# Side-chain swaps in an antibody against an ArnR1-like protein

The target is an ArnR1-like winged helix-turn-helix domain-containing protein from the archaeon Methanothrix. The site is mostly helical, a patch of hydrophobic side chains bordered by charged ones.

Target sequence: MARRTRLEVLSSILEICSGEGASKTRIVYQINLNFKNAGVYLKWLTDKGYLVKEGKMYKITPAGKEMLLGLKEICSILNIEEHMTEDKV

The binder is an antibody Fv with a heavy chain (HC) and a light chain (LC).

Starting design: VH: QVQLQESGPGLVKPSQTLSLTCSFSGFSLSTSVRAVGWIRQPSGKGLEWLAHIDHSDDKYYNPSLKSRLTISKDTSKNQVSLKITSVTAADTAVYFCAHLNRVLLIIFYWGQGTLVTVSS VL: DIQMTQSTSSLSASVGDRVTITCRASQSIFNLVNWYQQKPGKAVKLLIYYDGFRPSGVPSRFSGSGSGTDYTLTISSLQQEDFATYFCQQADDLPITFGQGTKLEIK

Computed backbone of the complex, before any changes:
């Protein structure tokens, strides 16, 4: 079983919290985190302003959407170098 | 392949304005999270972030230098420029252009750097 | 501003050694630390981002670890090409700030 990276977990939480948002319990269930680890990520995301907690629901903020876009762009930026390598083959 | 190349004056006299240009290729400022910016390194010393600019023309400056810095871009030329006013000997450094993600604050690619000396 | 401190400015080692370079942040930065390698006459190179991720092309002997305020870059078996200056950088908030660098030299 491959372990997920911290970046993959952050992306998944932000995606799940898009739209109408999600509760901590739903996040734990959907991304298969333990409850303590999910709490650490959610606190950090909320403290940074990427999520807002309204009642039991965590919802993505505009800053959170930018964070999610940034996380998705990492592979695009790195693939520029590897595209040049593939051309040699 | 990503390339960034700095162009600068080499020598600038105290109290004048230092102007730097970065020409880049192999990527574009196609989203607001992609940025090009400037970092400097005085001889034998650490690195200091100066400024960066993104696609949307949002500008981010080091607060300790903000009053002296102006960053701008020319998208038709794939160029980013930096001006530093009222230079002193403390501004003598190697100046690097860099491609970074402005949200994640990860610097993916650096130029080779260009030395600028401030001297009478 | 978040200050990054590399308490060791210069470090001597031999090829094959296991080397650790330390970096301390002035506040907790939640593993948001990047590491860069600088060699004379070459562009600065990203080695490690977000305290554990290697870009494609960076050898597996380089690794990052840490938590809270304390972070390390480890080179598991030093190679001839690894003699360089290494900088940490916090990625938690603006302004972007760097440690002052650790120069790794031939013993």
């Amino acid at each position: 079983m491959a372990r997920r990276t911290r970046l993959e977990v952050l992306s998944s939480i932000l995606e799940i919290c898009s739209g109408e948002g999600a509760s901590k319990t739903r996040i734990v269930y959907q991304i298969n985190l333990n409850f303590k680890n999910a709490g650490v990520y959610l606190k950090w995301l909320t403290d940074k302003g990427y999520l807002v907690k309204e009642g039991k629901m965590y919802k993505i903020t505009p800053a959170g959407k930018e964070m999610l876009l940034g996380l998705k762009e990492i592979c695009s930026i790195l693939n520029i170098e590897e595209h040049m390598t593939e051309d040699k083959v | 392949q990503v390339q960034l190349q700095e162009s600068g004056p080499g020598l600038v006299k105290p109290s004048q304005t230092l102007s730097l240009t970065c020409s880049f290729s192999g990527f574009s400022l196609s989203t607001s999270v992609r940025a090009v910016g400037w970092i400097r390194q005085p001889s034998g010393k650490g690195l200091e972030w100066l400024a960066h600019i993104d696609h949307s023309d949002d500008k981010y400056y080091n607060p300790s230098l903000k009053s002296r810095l102006t960053i701008s871009k020319d998208t038709s030329k794939n160029q980013v420029s930096l001006k530093i006013t009222s230079v002193t000997a403390a501004d003598t450094a190697v100046y690097f252009c860099a491609h970074l993600n402005r949200v994640l604050l990860i610097i993916f690619y650096w130029g080779q750097g260009t030395l600028v000396t401030v001297s009478s | 501003d978040i200050q990054m401190t590399q308490s060791t400015s210069s470090l001597s080692a031999s090829v094959g050694d296991r080397v650790t370079i330390t970096c301390r942040a002035s506040q907790s930065i939640f593993n948001l630390v990047n590491w860069y390698q600088q060699k004379p006459g070459k562009a600065v190179k990203l080695l490690i981002y977000y305290d554990g991720f290697r870009p494609s092309g960076v050898p597996s002997r380089f690794s990052g670890s840490g938590s809270g305020t304390d972070y390390t870059l480890t080179i598991s078996s030093l190679q001839q090409e690894d003699f360089a200056t290494y900088f940490c950088q916090q990625a938690d908030d603006l302004p972007i700030t760097f440690g002052q660098g650790t120069k790794l030299e031939i013993k």

Binder residues carry an HC or LC label, and numbering runs sequentially along each chain. All structures and binding changes come from a computer model's assessment of each variant, not from measurement. Each round is built on and compared with the reference, the best design so far.

Round 1. Does swapping HC Asn101 to His and LC Phe30 to Trp gain or lose affinity? Prediction: it loses affinity. In the reference, HC Asn101 grazes target Gly70, and LC Phe30 rests against target Trp44. Both replacements are larger, so crowding is plausible, but the variant has no reliable modelled pose to confirm it.

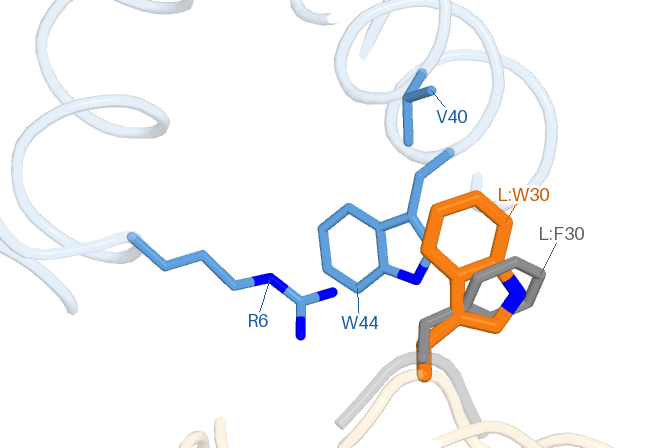
LC Phe30 to Trp, with the old side chain in gray, the new one in orange, and target Arg6, Val40 and Trp44 in blue. Dashes in these pictures mark polar contacts in a single prediction; only those that persist from model to model count as bonds in the text.

Round 2. What happens to affinity with HC Val103 to Leu and LC Asp92 to Gly? Prediction: affinity falls. HC Val103, in CDR-H3, sits against target Glu66 and Met67, while LC Asp92 makes a salt bridge and a backbone hydrogen bond with target Lys48. The new contacts are uncertain, but glycine cannot keep that charge pair, which may contribute.

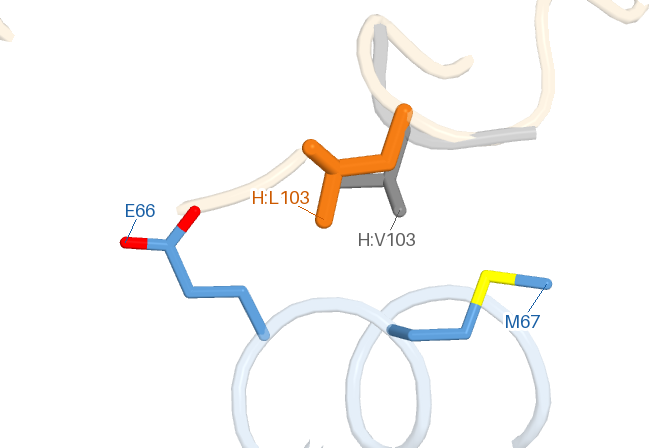
HC Val103 to Leu beside target Glu66 and Met67.

Round 3. What is the binding outcome of HC Val33 to Thr and HC Leu104 to Ile? Prediction: no meaningful shift. HC Val33 lies against target Leu69, Gly70 and Glu73; threonine keeps the first contact and hydrogen-bonds to the glutamate. At HC 104, isoleucine retains target Met67, Gly70 and Ile74 but loses Leu71. Added contacts elsewhere with target Ile77 and Leu78 may offset the losses. The reference stays.

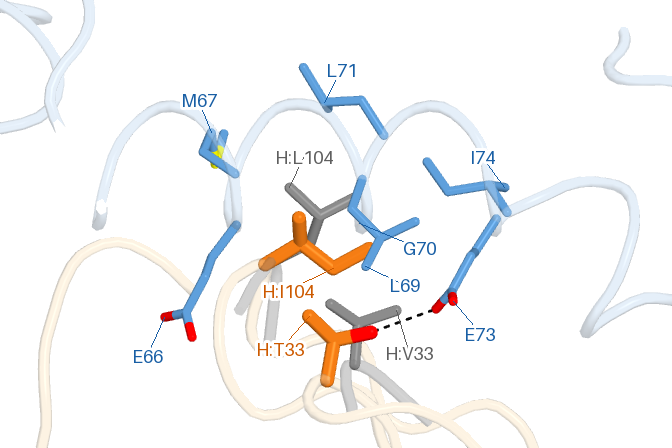
HC Val33 to Thr and HC Leu104 to Ile along the target stretch from Glu66 to Ile74.

Round 4. Is affinity gained or lost with HC Val33 to Ile and LC Pro55 to Glu? Prediction: it is lost. Isoleucine adds bulk where HC Val33 already meets the target helix. LC Pro55 has no stable target contact, though its rigid ring may help shape CDR-L2. With no dependable pose for the variant, either swap could be responsible.

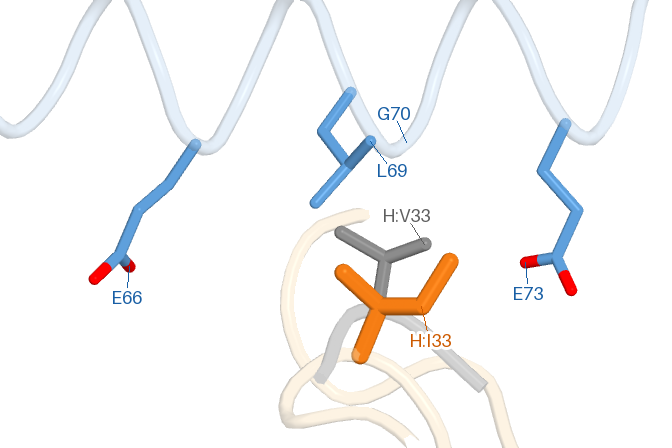
HC Val33 to Ile near target Leu69, Gly70 and Glu73.

Round 5. How does affinity respond to HC Val103 to Asn and LC Asp92 to Glu? Prediction: it falls sharply. Asparagine puts a polar amide where valine covers target Met67, and glutamate lengthens the side chain that pairs with target Lys48. Burying the amide or disturbing the salt bridge could be costly, although the new arrangement is unresolved.

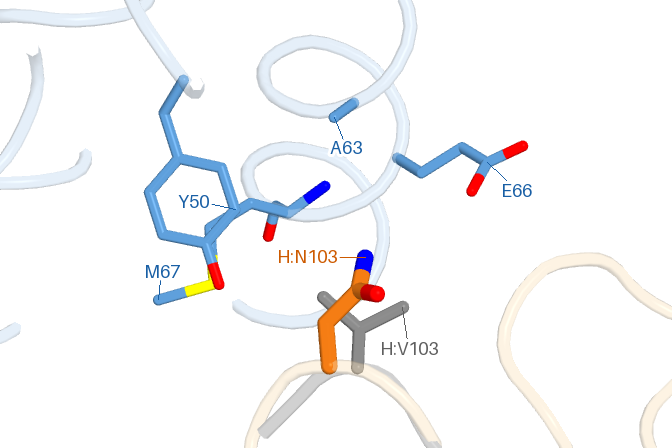
HC Val103 to Asn among target Tyr50, Ala63, Glu66 and Met67.

Round 6. What do HC Tyr109 to Phe and LC Tyr50 to Phe do for binding? Prediction: little changes. Each swap removes a hydroxyl. LC Phe50 still meets target Leu7, suggesting that the ring is enough there, and HC 109 goes from no stable contact to brushing target Ile77. The pose shifts and HC Phe108 leaves target Ile74. Neither swap is kept.

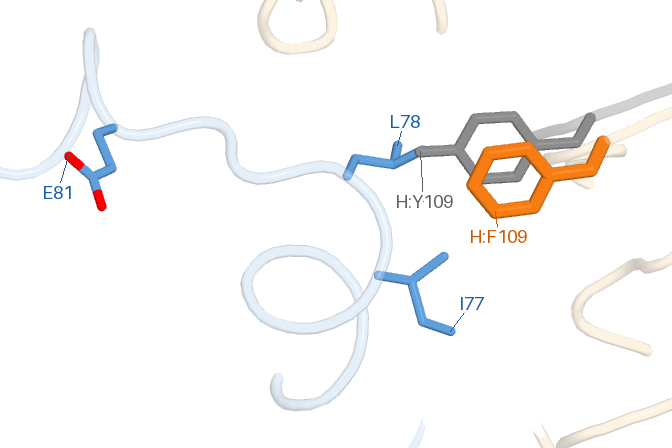
HC Tyr109 to Phe near target Ile77, Leu78 and Glu81.

Round 7. Does the variant with HC Thr31 to Arg and HC Asn101 to His gain or lose affinity? Prediction: it loses affinity. The original residues only skim target Glu73 and Gly70, respectively, and their replacements cannot be placed reliably. Both variants carrying HC His101 fare worse, hinting that its ring fits poorly, though it is never tested alone.

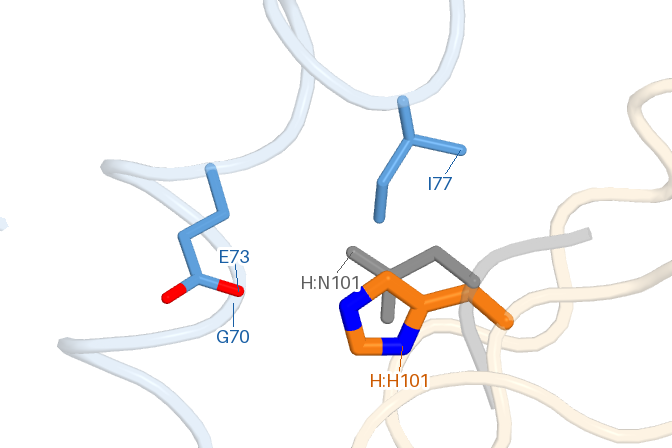
HC Asn101 to His beside target Gly70, Glu73 and Ile77.

Round 8. What happens to affinity when HC Val103 to Leu joins HC Phe108 to Ser? Prediction: it drops. Small, polar serine is an unlikely substitute for the ring that covers target Ile74, and leucine may fit less well than valine against target Glu66 and Met67. No trustworthy pose emerges to separate these explanations.

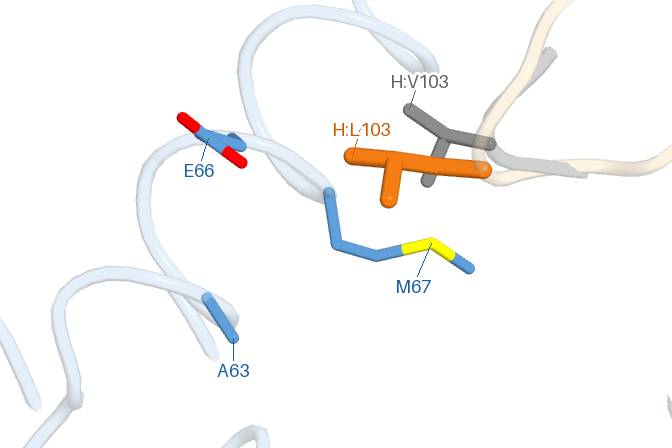
HC Val103 to Leu with target Ala63, Glu66 and Met67.

Round 9. What is the binding outcome of HC Arg34 to Tyr and LC Tyr49 to Arg? Prediction: a reduction. HC Arg34 forms a salt bridge with target Glu73, and the framework residue LC Tyr49 touches target Leu7 and Ile74. The variant's geometry is unclear, but removing a paired charge and adding one beside hydrophobic residues both look unfavorable.

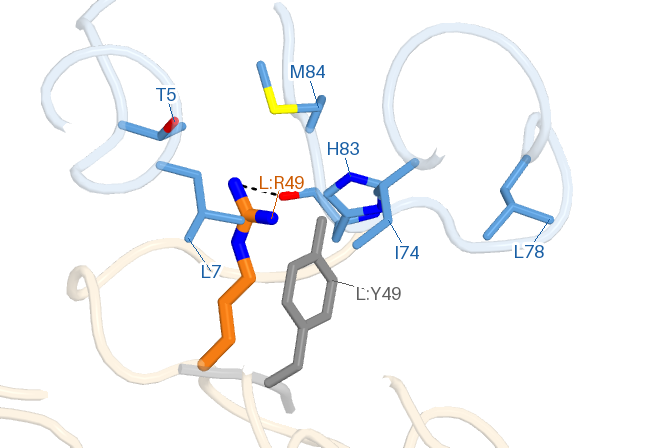
LC Tyr49 to Arg near target Leu7, Ile74 and Leu78.

Round 10. Is affinity gained or lost with HC Phe108 to Ile and LC Phe53 to Tyr? Prediction: it is gained. HC Ile108 keeps target Ile74 and also reaches Ile77. LC Tyr53 keeps target Thr5 and Leu7 and adds a hydrogen bond to the backbone of target Arg6. As the pose shifts, that arginine gains a salt bridge with LC Asp51 and a backbone hydrogen bond with LC Phe30 but loses LC Asn31, while LC Tyr49 leaves target Ile74. The new contacts seem to outweigh the lost ones, and both swaps enter the reference.

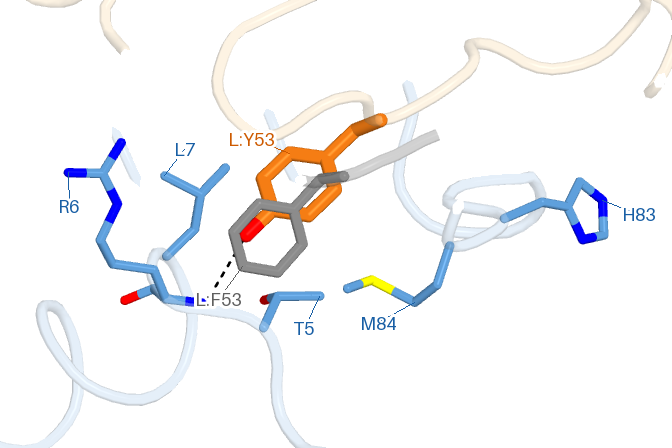
LC Phe53 to Tyr beside target Thr5, Arg6 and Leu7.

Round 11. How does affinity respond to HC Arg102 to Tyr and HC Leu104 to Tyr? Prediction: it falls steeply. HC Arg102 pairs with target Glu66, and HC Leu104 nestles among target Met67, Gly70, Leu71 and Ile74. Tyrosine lacks the charge for the first job and is probably too bulky for the second, though the model settles on no convincing pose.

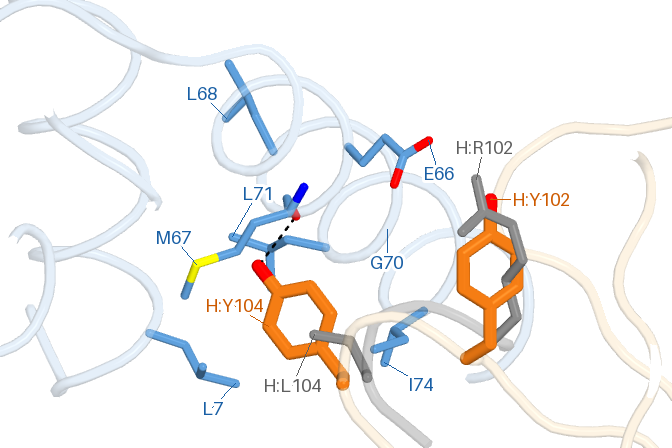
HC Arg102 to Tyr and HC Leu104 to Tyr with target Glu66, Met67, Gly70, Leu71 and Ile74.

Round 12. What do HC Val33 to Gly and LC Arg54 to His mean for binding? Prediction: a reduction. Glycine gives up valine's contacts with target Leu69, Gly70 and Glu73, and HC Asn101 loses a hydrogen bond to the target Gly70 backbone. LC 54 only brushes the area around target Glu82 before and after. The heavy-chain losses are the likelier cause, despite new light-chain contacts with target Thr5, Tyr41 and Ile74.

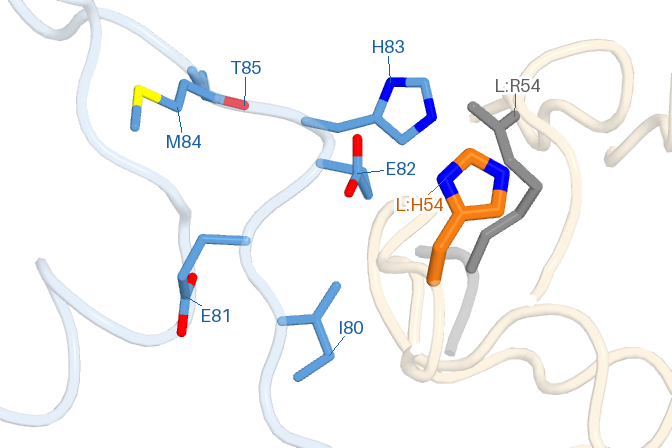
LC Arg54 to His near target Ile80, Glu81, Glu82 and His83.

Round 13. Does swapping HC Arg34 to Met and HC Arg102 to Lys gain or lose affinity? Prediction: it loses affinity. HC Lys102 preserves the salt bridge with target Glu66, whereas HC Met34 trades the bridge with target Glu73 for contact with target Ile77. Together with round 9, this suggests that the charge at HC 34 matters.

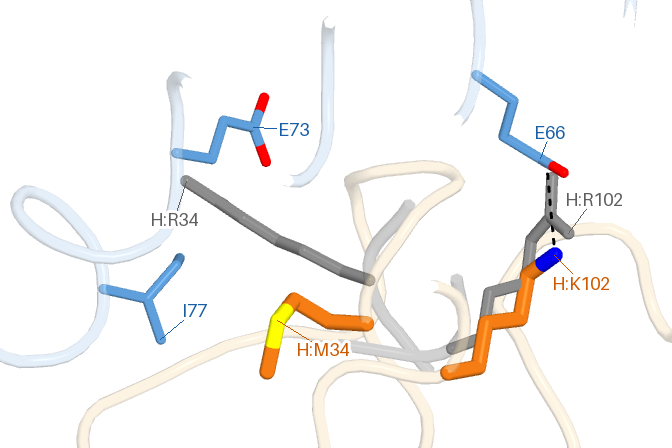
HC Arg34 to Met and HC Arg102 to Lys with target Glu66, Glu73 and Ile77.

Round 14. What happens to affinity with LC Gly52 to Ser and LC Ser56 to Gln? Prediction: it holds steady. Both original residues make only glancing contact. LC Ser52 adds a backbone hydrogen bond with target His83, and LC Gln56 hydrogen-bonds to target Asn79 and the Leu78 backbone. Target Arg6 gains contact with LC Tyr53 but loses its bonds to LC Phe30 and LC Asp51, perhaps cancelling the benefit. The reference is unchanged.

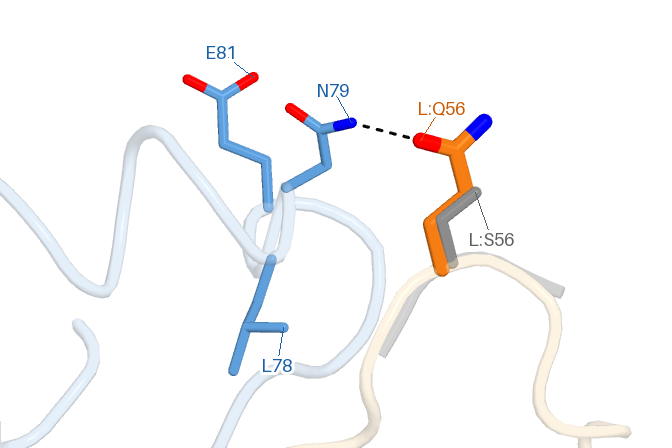
LC Ser56 to Gln beside target Leu78, Asn79 and Glu81.

Round 15. What is the binding outcome of HC Val33 to Thr and LC Asp51 to Glu? Prediction: a reduction. HC Thr33 stays against target Leu69 and Gly70 and again hydrogen-bonds to Glu73. LC Glu51 keeps the salt bridge with target Arg6 and leans against it, but LC Phe30 loses its backbone bond to that arginine. Since threonine appears tolerated in round 3, the longer acid is a tentative suspect.

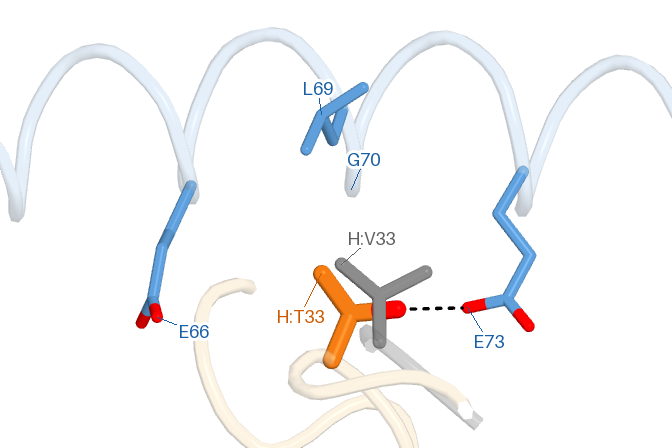
HC Val33 to Thr near target Leu69, Gly70 and Glu73.

Round 16. Is affinity gained or lost with LC Tyr53 to Asn and LC Arg54 to Glu? Prediction: it is gained, by a wide margin. LC Asn53 keeps target Thr5 but gives up Leu7 and the Arg6 backbone. LC Glu54 has no stable contact, where arginine skims target Glu81, Glu82 and His83, and LC Asp51 loses its salt bridge. Meanwhile, HC Tyr109 settles against target Ile77 and Glu81, hydrogen-bonding to the latter. That may help, but the contacts do not fully explain so large a gain. Both swaps are kept.

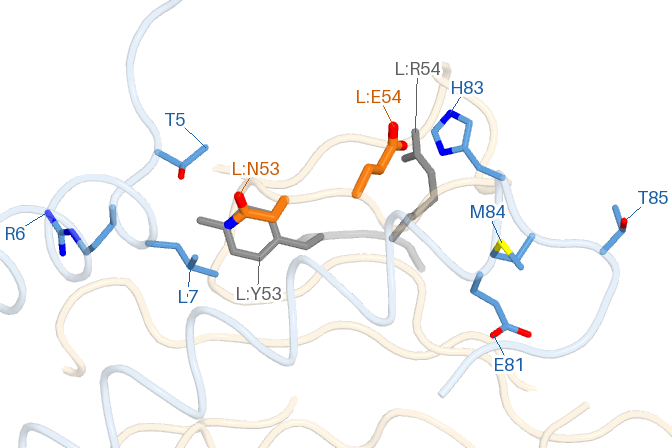
LC Tyr53 to Asn and LC Arg54 to Glu with target Thr5, Arg6, Leu7, Glu81 and His83.

The round 16 variant ranks highest overall and is predicted to bind far better than the starting design. It differs from the start by HC Phe108 to Ile, LC Phe53 to Asn and LC Arg54 to Glu.

Final design: VH: QVQLQESGPGLVKPSQTLSLTCSFSGFSLSTSVRAVGWIRQPSGKGLEWLAHIDHSDDKYYNPSLKSRLTISKDTSKNQVSLKITSVTAADTAVYFCAHLNRVLLIIIYWGQGTLVTVSS VL: DIQMTQSTSSLSASVGDRVTITCRASQSIFNLVNWYQQKPGKAVKLLIYYDGNEPSGVPSRFSGSGSGTDYTLTISSLQQEDFATYFCQQADDLPITFGQGTKLEIK

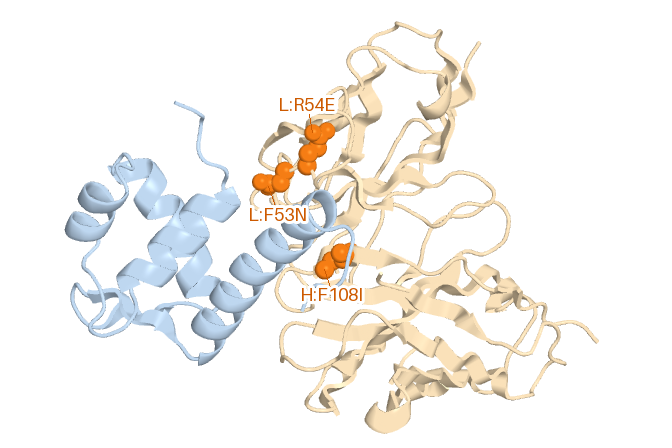
The final complex, with the target in pale blue, the binder in pale orange and the side chains that differ from the start as orange spheres.

What does this target want from a binder? Because the swaps come in pairs, preferences at single positions are inferences. The predictions favor aliphatic side chains of moderate size along the target helix from Met67 to Ile77: valine at HC 33 and HC 103, leucine or perhaps isoleucine at HC 104, and isoleucine at HC 108. HC Asn101 bonds to that helix's backbone, and HC Tyr109 extends the interface to target Glu81. On the light chain, the favored design has LC Phe30 and LC Leu32 against target Trp44, and LC Tyr49 against target Leu7, Ile74 and Leu78.

Around this core, the predictions favor matched charges: HC Arg34 with target Glu73, HC Arg102 with target Glu66, and LC Asp92 with target Lys48. They also favor LC Asn53 and LC Glu54 together, despite their sparse contacts. They disfavor variants that remove those three charge pairs, add bulk against the helix, or replace core hydrophobic residues with glycine or strongly polar side chains. Extra hydrogen bonds at the rim do not necessarily improve predicted binding.